User: An arginine juts from a helix of acetoin utilization protein AcuB, from Pseudomonadota, toward an antibody Fv. How does the antibody meet this site?

Target sequence: MMTVETIMSKSLVIVDVYDSLRKVKRIFDSSGFHHLLVVESGRLFGVISDRDLLKALSPTVGTVSETASDETTLNKRAHLIMTRNPVTLGPGARIYDAIEIFNSHDISCIPVVDDEHKPVGIISWRDILKSL

Starting Fv: VH: QVQLVQSGAEVKKPGASVKVSCKAFGYNFKLYAIHWVRQAPGQGLEWVGWINPYSGKTNYAQKFQGRVTMTRDTSISTAYMELSRLRSDDTAVYYCARNPPEGFSLDIWGQGTMVTVSS VL: DIQMTQSPSSVSASVGDRVTIACRASESIDQDLNWYQQRPGKAPQLLIYAASNLESGVPSRFSGSGSGTDFTLTINSLQPEDFATYYCQQDENYPFTFGGGTKLEIK

The two are predicted to dock like this:
Amino acid sequence: MMTVETIMSKSLVIVDVYDSLRKVKRIFDSSGFHHLLVVESGRLFGVISDRDLLKALSPTVGTVSETASDETTLNKRAHLIMTRNPVTLGPGARIYDAIEIFNSHDISCIPVVDDEHKPVGIISWRDILKSL
Amino acid sequence: QVQLVQSGAEVKKPGASVKVSCKAFGYNFKLYAIHWVRQAPGQGLEWVGWINPYSGKTNYAQKFQGRVTMTRDTSISTAYMELSRLRSDDTAVYYCARNPPEGFSLDIWGQGTMVTVSS
Amino acid sequence: DIQMTQSPSSVSASVGDRVTIACRASESIDQDLNWYQQRPGKAPQLLIYAASNLESGVPSRFSGSGSGTDFTLTINSLQPEDFATYYCQQDENYPFTFGGGTKLEIK
Repeated sequence: MMTVETIMSKSLVIVDVYDSLRKVKRIFDSSGFHHLLVVESGRLFGVISDRDLLKALSPTVGTVSETASDETTLNKRAHLIMTRNPVTLGPGARIYDAIEIFNSHDISCIPVVDDEHKPVGIISWRDILKSL
Repeated sequence: QVQLVQSGAEVKKPGASVKVSCKAFGYNFKLYAIHWVRQAPGQGLEWVGWINPYSGKTNYAQKFQGRVTMTRDTSISTAYMELSRLRSDDTAVYYCARNPPEGFSLDIWGQGTMVTVSS
Repeated sequence: DIQMTQSPSSVSASVGDRVTIACRASESIDQDLNWYQQRPGKAPQLLIYAASNLESGVPSRFSGSGSGTDFTLTINSLQPEDFATYYCQQDENYPFTFGGGTKLEIK
């Protein structure tokens, strides 16, 4: 039987709830990741997508037209824009459980957490399709 | 094994250009930024910039803006750094290094490429 | 640019000694500081990230501490393979500047 643990991505991007949006932006700018996990004391609190960041930032951020308001926005904390209490799975969950969640929720990823609610992976439709 | 393997040493004259390659093995090349760091003989480390292999986006230290170009070829998991209008003070070992996404530390380094600029 | 100042520039020590290397940032970098070891003729290797987190495979005799502007790297019970140059680097803001290095030599 194939479990979520066998197909999930273990290459996780994690930030703390109090990390700045500047740090979040640098991560998305410099990597191929589209989601990052927001933790406090190692426990999962939320998820931020690159689209969530775009909605929070003005088009002038990072340009010569950047304003003082843009600087204030970049200093805000990750927890202010994250999706709170994301739907999660345990590593021993069936692939079918992940498919049910994707079909019943409008989401692009499911964090996988251990018994202490610490992130151990992330699963997407791409991960499921690769397993076929 | 995760590793970065760089192209061989180069000797150039002032005014020329050099292009150094950095081939990645053992991990998903597209996910992790590649940074370039140089070290002049007997000197410390100097950050040059990074490239996002997924998007091709770059960030260069201001000192190198206009002279450095970072590119990649994802089909062969290779990053490149080209430095133009070389001067004698560009003589250095040029390192590529991988940046894991949870911070901006450099966890895997290439072996370095010596670039010597002499008349 | 954030200036990173290391001290001392060199230190002589014996096997078994405890060595402390300081790194000071010109402005607060929170805990966004990394430490690297570079042996002669080799590429740098990551020792510590985010001020105090030991990289996988690094011996526990290495430790890092500090936040804000003042940071230290400590090597307890120095071993022969620890004779190298050590660099701090801030990753708080561009450009990601390095300290000038501390050369650790055998006494």

Expert: That arginine is target R26, with each chain numbered sequentially rather than by an antibody scheme. Every structure here is a computed model, and every binding outcome is a prediction, not a measurement.

Light-chain E92, N93 and Y94 and heavy-chain F104 gather around R26. Heavy-chain CDR-H1 and CDR-H2 follow target residues D29 to H34, where the helix runs into a loop, while heavy-chain P101 in CDR-H3 rests against target V13 and F33. Each candidate is compared with the parent sequence, meaning the best design so far.

User: Does heavy-chain L31G+F104V with light-chain N93D+Y94E impair binding?

Expert: Yes, predicted binding is severely impaired. In the parent sequence, heavy-chain L31 covers target G32 and F33, heavy-chain F104 lies against target R26 and I27, and both light-chain residues engage R26. The candidate cannot be placed reliably. Losing nonpolar surface may matter, but no single change can be blamed.

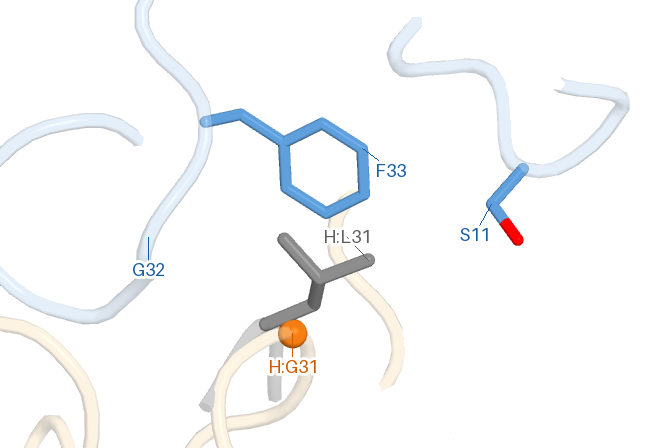
Heavy-chain L31G overlaid on the parent pose, with the old side chain gray, the new residue orange, and target S11, G32 and F33 blue. Each close-up shows one of several predicted models, with close polar atoms joined by dashes; a bond that most other predictions lack is treated as absent in the text.

User: Does heavy-chain A33Q help or hurt?

Expert: It hurts badly in the prediction. The alanine sits against target S30, and their backbones share a hydrogen bond. Glutamine yields no dependable pose, suggesting that this close approach leaves little room for a longer side chain.

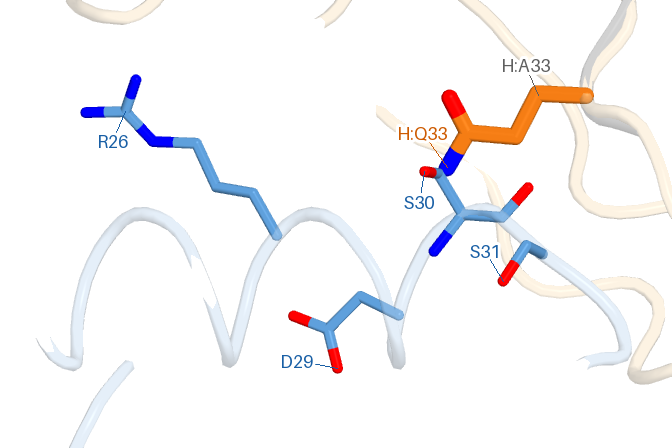
Heavy-chain A33Q overlaid on the parent pose, with target R26, D29, S30 and S31.

User: In what direction, if any, would heavy-chain K30E move binding?

Expert: Predicted binding stays about level, and the change is not kept. Lysine only grazes target G32, whereas glutamate makes a backbone-to-backbone hydrogen bond with it. Such a bond needs no particular side chain, which may be why reversing the charge matters little.

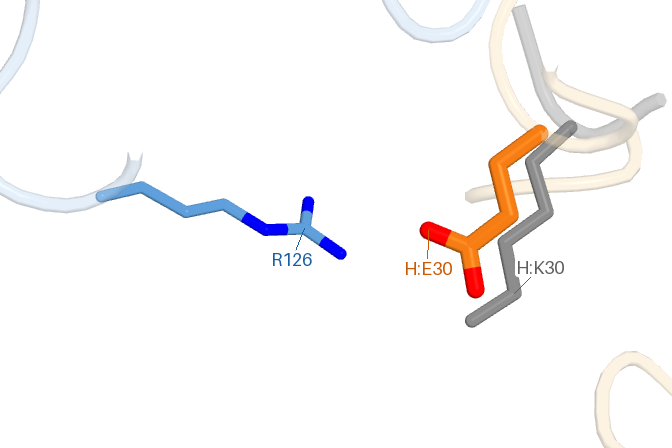
Heavy-chain K30E, shown with target R126.

User: Does heavy-chain W50Y impair binding?

Expert: No, it improves predicted binding, and this candidate becomes the parent sequence. Tryptophan contacts target D29 and S30, while the smaller tyrosine keeps only S30. The backbone of light-chain D91 gains a hydrogen bond to target R26, but heavy-chain Y32 loses its bond to target S11, and light-chain N93 its bond to R26. These mixed shifts do not clearly explain the gain.

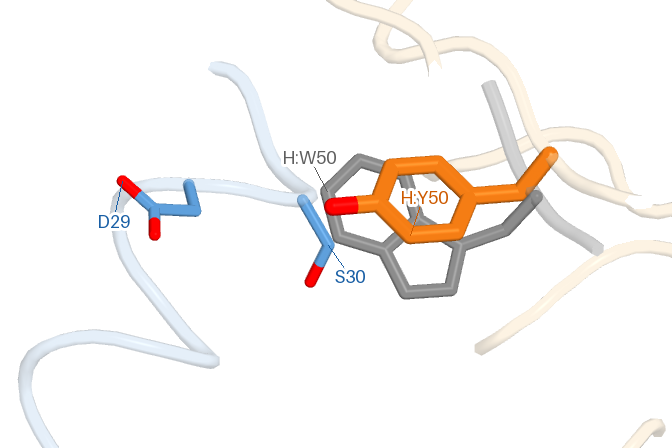
Heavy-chain W50Y beside target D29 and S30.

User: Does heavy-chain Y32K help or hurt?

Expert: It is predicted to hurt greatly. The tyrosine now only brushes target S11 and S30, yet lysine leaves no trustworthy pose. Those faint contacts cannot account for the drop; perhaps the aromatic ring supports the shape of CDR-H1.

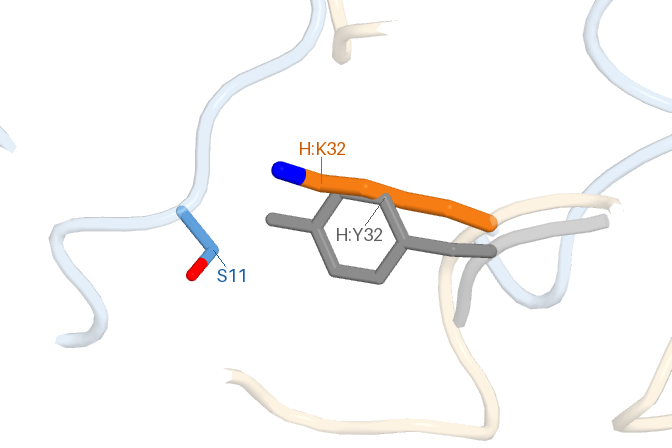
Heavy-chain Y32K, shown with target S11.

User: Which way, if any, would heavy-chain F104W move binding?

Expert: Downward, by the prediction, so phenylalanine stays. It lies against target R26 and I27, whereas tryptophan contacts target K23 and R26. The larger ring trades a hydrophobic isoleucine for a lysine, probably a poorer fit along this helix.

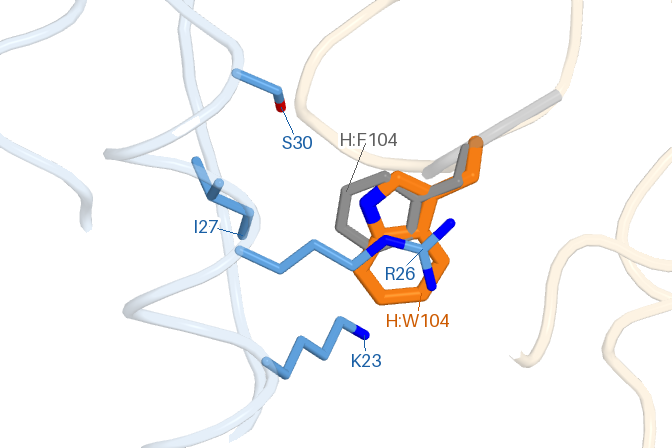
Heavy-chain F104W with target K23, R26, I27 and S30.

User: Does heavy-chain Y50W+P100Q with light-chain D91T+E92A impair binding?

Expert: No, modelled binding improves, and all four changes enter the parent sequence. The restored tryptophan regains target D29, while heavy-chain position 100 has no stable target contact before or after. Both light-chain positions keep their backbone hydrogen bonds to target R26, so those bonds do not require acidic side chains. Target F33 gains contact with heavy-chain Y32 and loses it with heavy-chain P101. The credit belongs to the combination, especially as tyrosine fares better than tryptophan when position 50 changes alone.

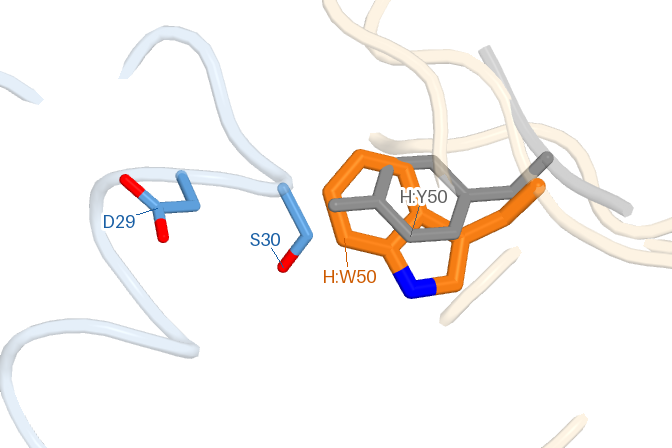
Heavy-chain Y50W beside target D29 and S30.

User: Does heavy-chain G103H help or hurt?

Expert: It helps predicted binding and is carried forward. Glycine has no lasting target contact, and histidine only skims target K23. Its neighbours do more: heavy-chain P101 gains target I27 and F33, and heavy-chain E102 gains target V13, although light-chain T91 loses its backbone bond to target R26. Replacing a flexible glycine may settle CDR-H3 against this hydrophobic patch.

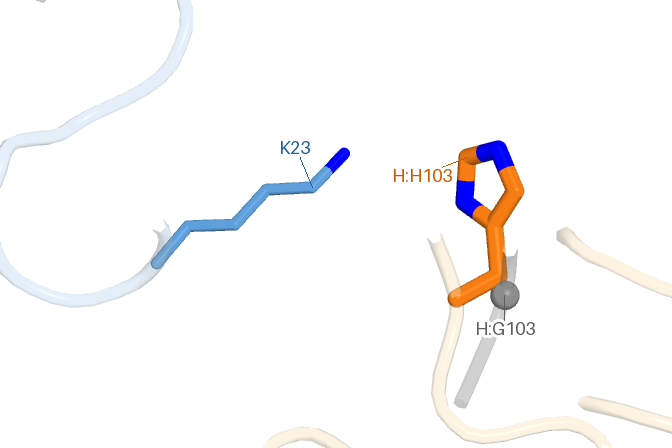
Heavy-chain G103H near target K23.

User: In what direction, if any, would heavy-chain N99L+P101L with light-chain D32E+T91S move binding?

Expert: Downward in the prediction, so the parent sequence stands. Heavy-chain position 99 still just grazes target S30, and L101 keeps proline's partners while adding target S31. Light-chain E32 gains a salt bridge to target R26, and S91 a backbone bond to it. Elsewhere, heavy-chain F104 gains target K23, heavy-chain K57 loses its packing against target D29, and light-chain N93 loses a bond to R26 that is present again in the parent. New contacts do not guarantee improvement, and the responsible change is unclear.

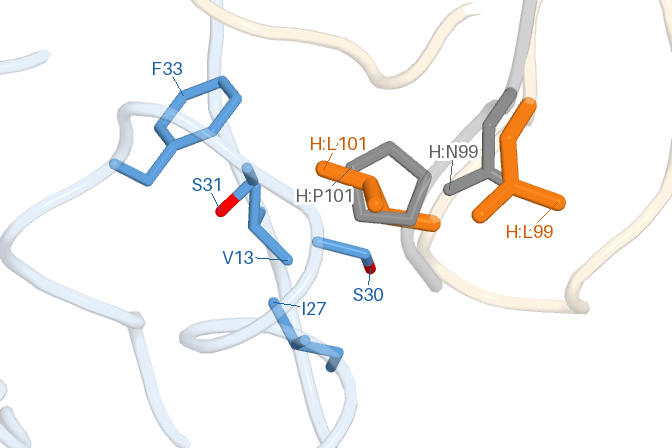
Heavy-chain P101L and N99L with target V13, I27, S30, S31 and F33.

User: Does heavy-chain Y54K impair binding?

Expert: No, predicted binding is left essentially intact, though without a gain the tyrosine stays. Both residues rest against target G32 and hydrogen-bond to target H34. Only tyrosine also packs against H34, so that extra contact appears dispensable.

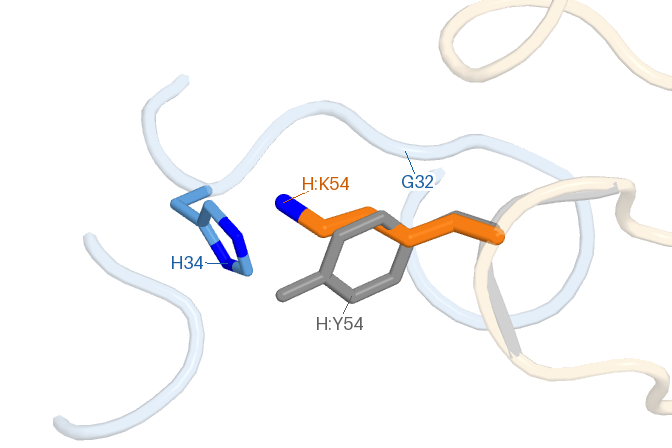
Heavy-chain Y54K beside target G32 and H34.

User: Does light-chain N93F help or hurt?

Expert: Neither, as computed, and asparagine is retained. Its hydrogen bond to target R26 gives way to a glancing contact from phenylalanine. Meanwhile light-chain T91 recovers a backbone bond to the same arginine, which may compensate.

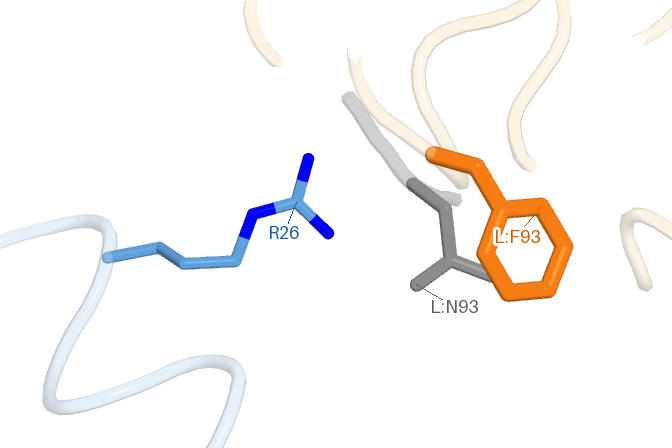
Light-chain N93F near target R26.

User: Where, if anywhere, would heavy-chain N52F move binding?

Expert: Sharply downward, in the prediction. Asparagine hydrogen-bonds to the backbone of target D29 and S31 and nestles against S30 and S31. With phenylalanine, no reliable complex emerges. Its ring cannot make those bonds and is probably too bulky for this spot at the helix end.

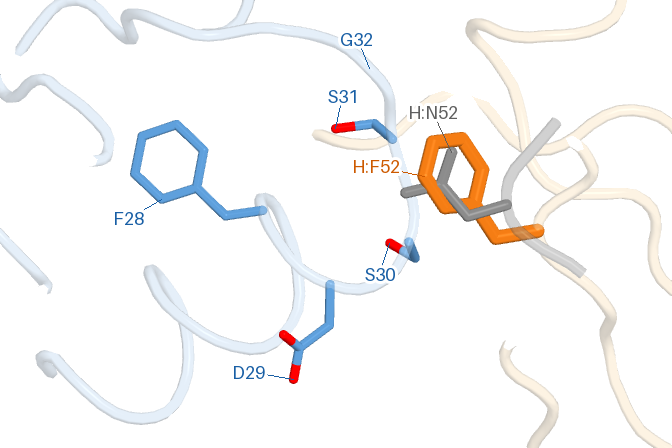
Heavy-chain N52F with target F28, D29, S30, S31 and G32.

User: Does heavy-chain Y32D+K57R+P101Y with light-chain T91I impair binding?

Expert: Yes, binding is expected to suffer greatly. In the parent sequence, heavy-chain Y32 and P101 share target F33, heavy-chain K57 forms a salt bridge with target D29, and light-chain T91 scarcely reaches target R26. The candidate's placement is too uncertain to assign contacts. Adding charge and bulk around F33 could be costly, but the four effects cannot be separated.

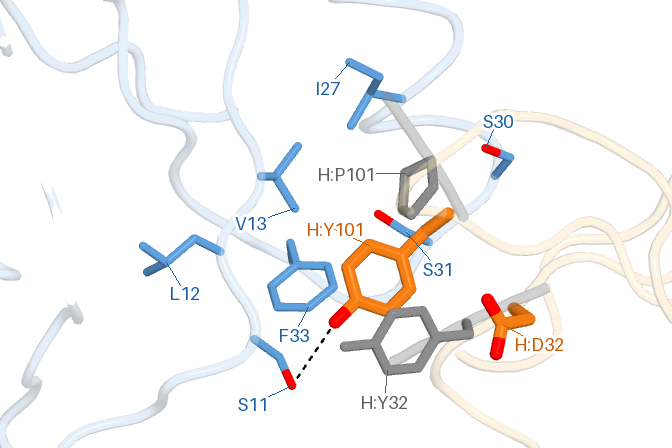
Heavy-chain P101Y and Y32D with target residues including V13, I27 and F33.

User: Does heavy-chain L31F+F104W with light-chain T91D+Y94L help or hurt?

Expert: It hurts predicted binding by a wide margin. Heavy-chain L31 normally meets target G32 and F33, heavy-chain F104 now meets target R26 and S30, and both light-chain residues lightly touch R26. The candidate has no convincing pose. F104W is unfavourable alone in an earlier parent and may contribute, but its share here is unknown.

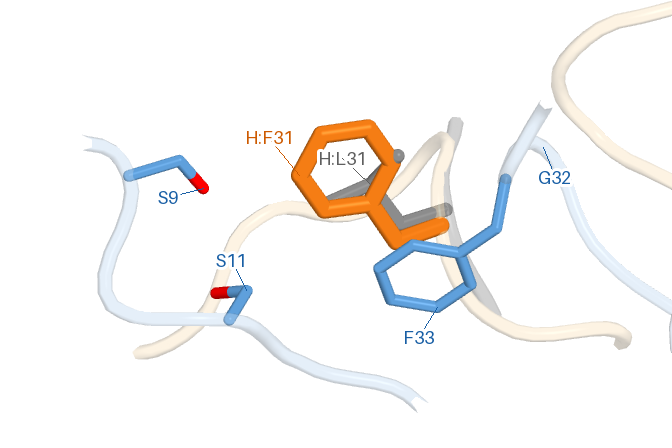
Heavy-chain L31F with target S9, S11, G32 and F33.

User: In what direction, if any, would heavy-chain E102F move binding?

Expert: Steeply downward, as modelled. Glutamate lies against target V13 and I14, hydrogen-bonds to the I14 backbone, and bonds through its own backbone to target K23. Phenylalanine merely brushes these residues and target I27, while heavy-chain P101 loses I27. Light-chain T91 and Y94 gain contacts with target R26, apparently too little to compensate. Despite the hydrophobic neighbours, this position seems to need a polar partner for the target backbone.

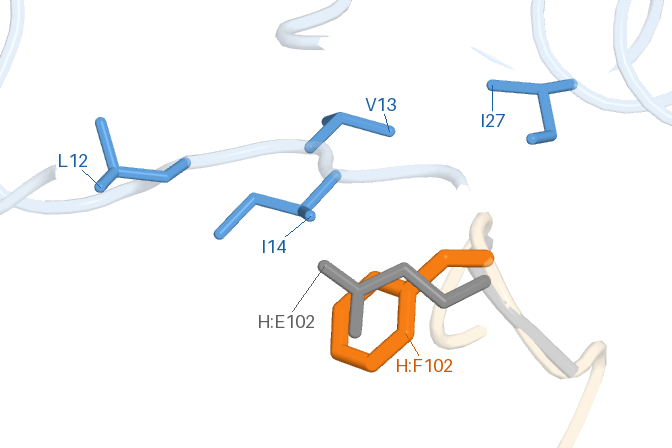
Heavy-chain E102F with target L12, V13, I14 and I27.

User: Does heavy-chain P101N impair binding?

Expert: Yes, predicted binding is impaired. Proline fits against target V13, I27 and F33, whereas asparagine only skims target S30, and the antibody shifts. Heavy-chain N52, N99 and E102 find new contacts with target F28, S30 and R26, respectively, but heavy-chain Y32 loses F33, and heavy-chain W50 and N52 lose their packing against S30. Proline's compact, rigid, nonpolar ring probably both fills the patch and shapes the loop.

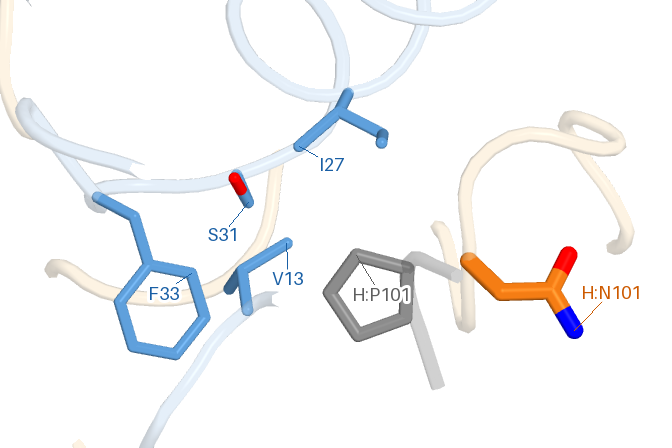
Heavy-chain P101N with target V13, I27, S31 and F33.

User: Which design is best overall?

Expert: The one carrying heavy-chain P100Q+G103H and light-chain D91T+E92A, with heavy-chain W50 as at the start. Its predicted binding is far better than the starting design's, and its interface is modelled with confidence.

Final Fv: VH: QVQLVQSGAEVKKPGASVKVSCKAFGYNFKLYAIHWVRQAPGQGLEWVGWINPYSGKTNYAQKFQGRVTMTRDTSISTAYMELSRLRSDDTAVYYCARNQPEHFSLDIWGQGTMVTVSS VL: DIQMTQSPSSVSASVGDRVTIACRASESIDQDLNWYQQRPGKAPQLLIYAASNLESGVPSRFSGSGSGTDFTLTINSLQPEDFATYYCQQTANYPFTFGGGTKLEIK

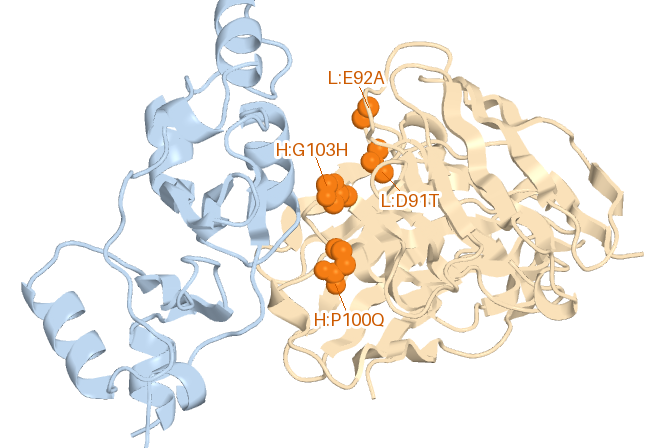
The final complex, with the target pale blue, the binder pale orange, and side chains that differ from the start as orange spheres.

User: What does this target want from a binder?

Expert: The predictions favor a close fit to the target's backbone: small heavy-chain A33 at target S30, polar heavy-chain N52 at target D29 and S31, and hydrogen-bonding heavy-chain E102 at target I14. On the hydrophobic patch of target V13, I27 and F33, they favor heavy-chain P101, with heavy-chain L31 and aromatic Y32 also covering F33. Further along CDR-H3, histidine is preferred to glycine at 103, and phenylalanine to tryptophan at 104.

The favored model also meets target D29 with an aromatic ring at heavy-chain 50 and a salt bridge from heavy-chain K57. It holds target R26 through light-chain hydrogen bonds, without acidic residues at 91 or 92. Heavy-chain 30 and 54 and light-chain 93 tolerate the replacements tried. The predictions argue against added bulk at heavy-chain 33, 52 and 104, charge at heavy-chain 32, and giving up either heavy-chain P101 or E102.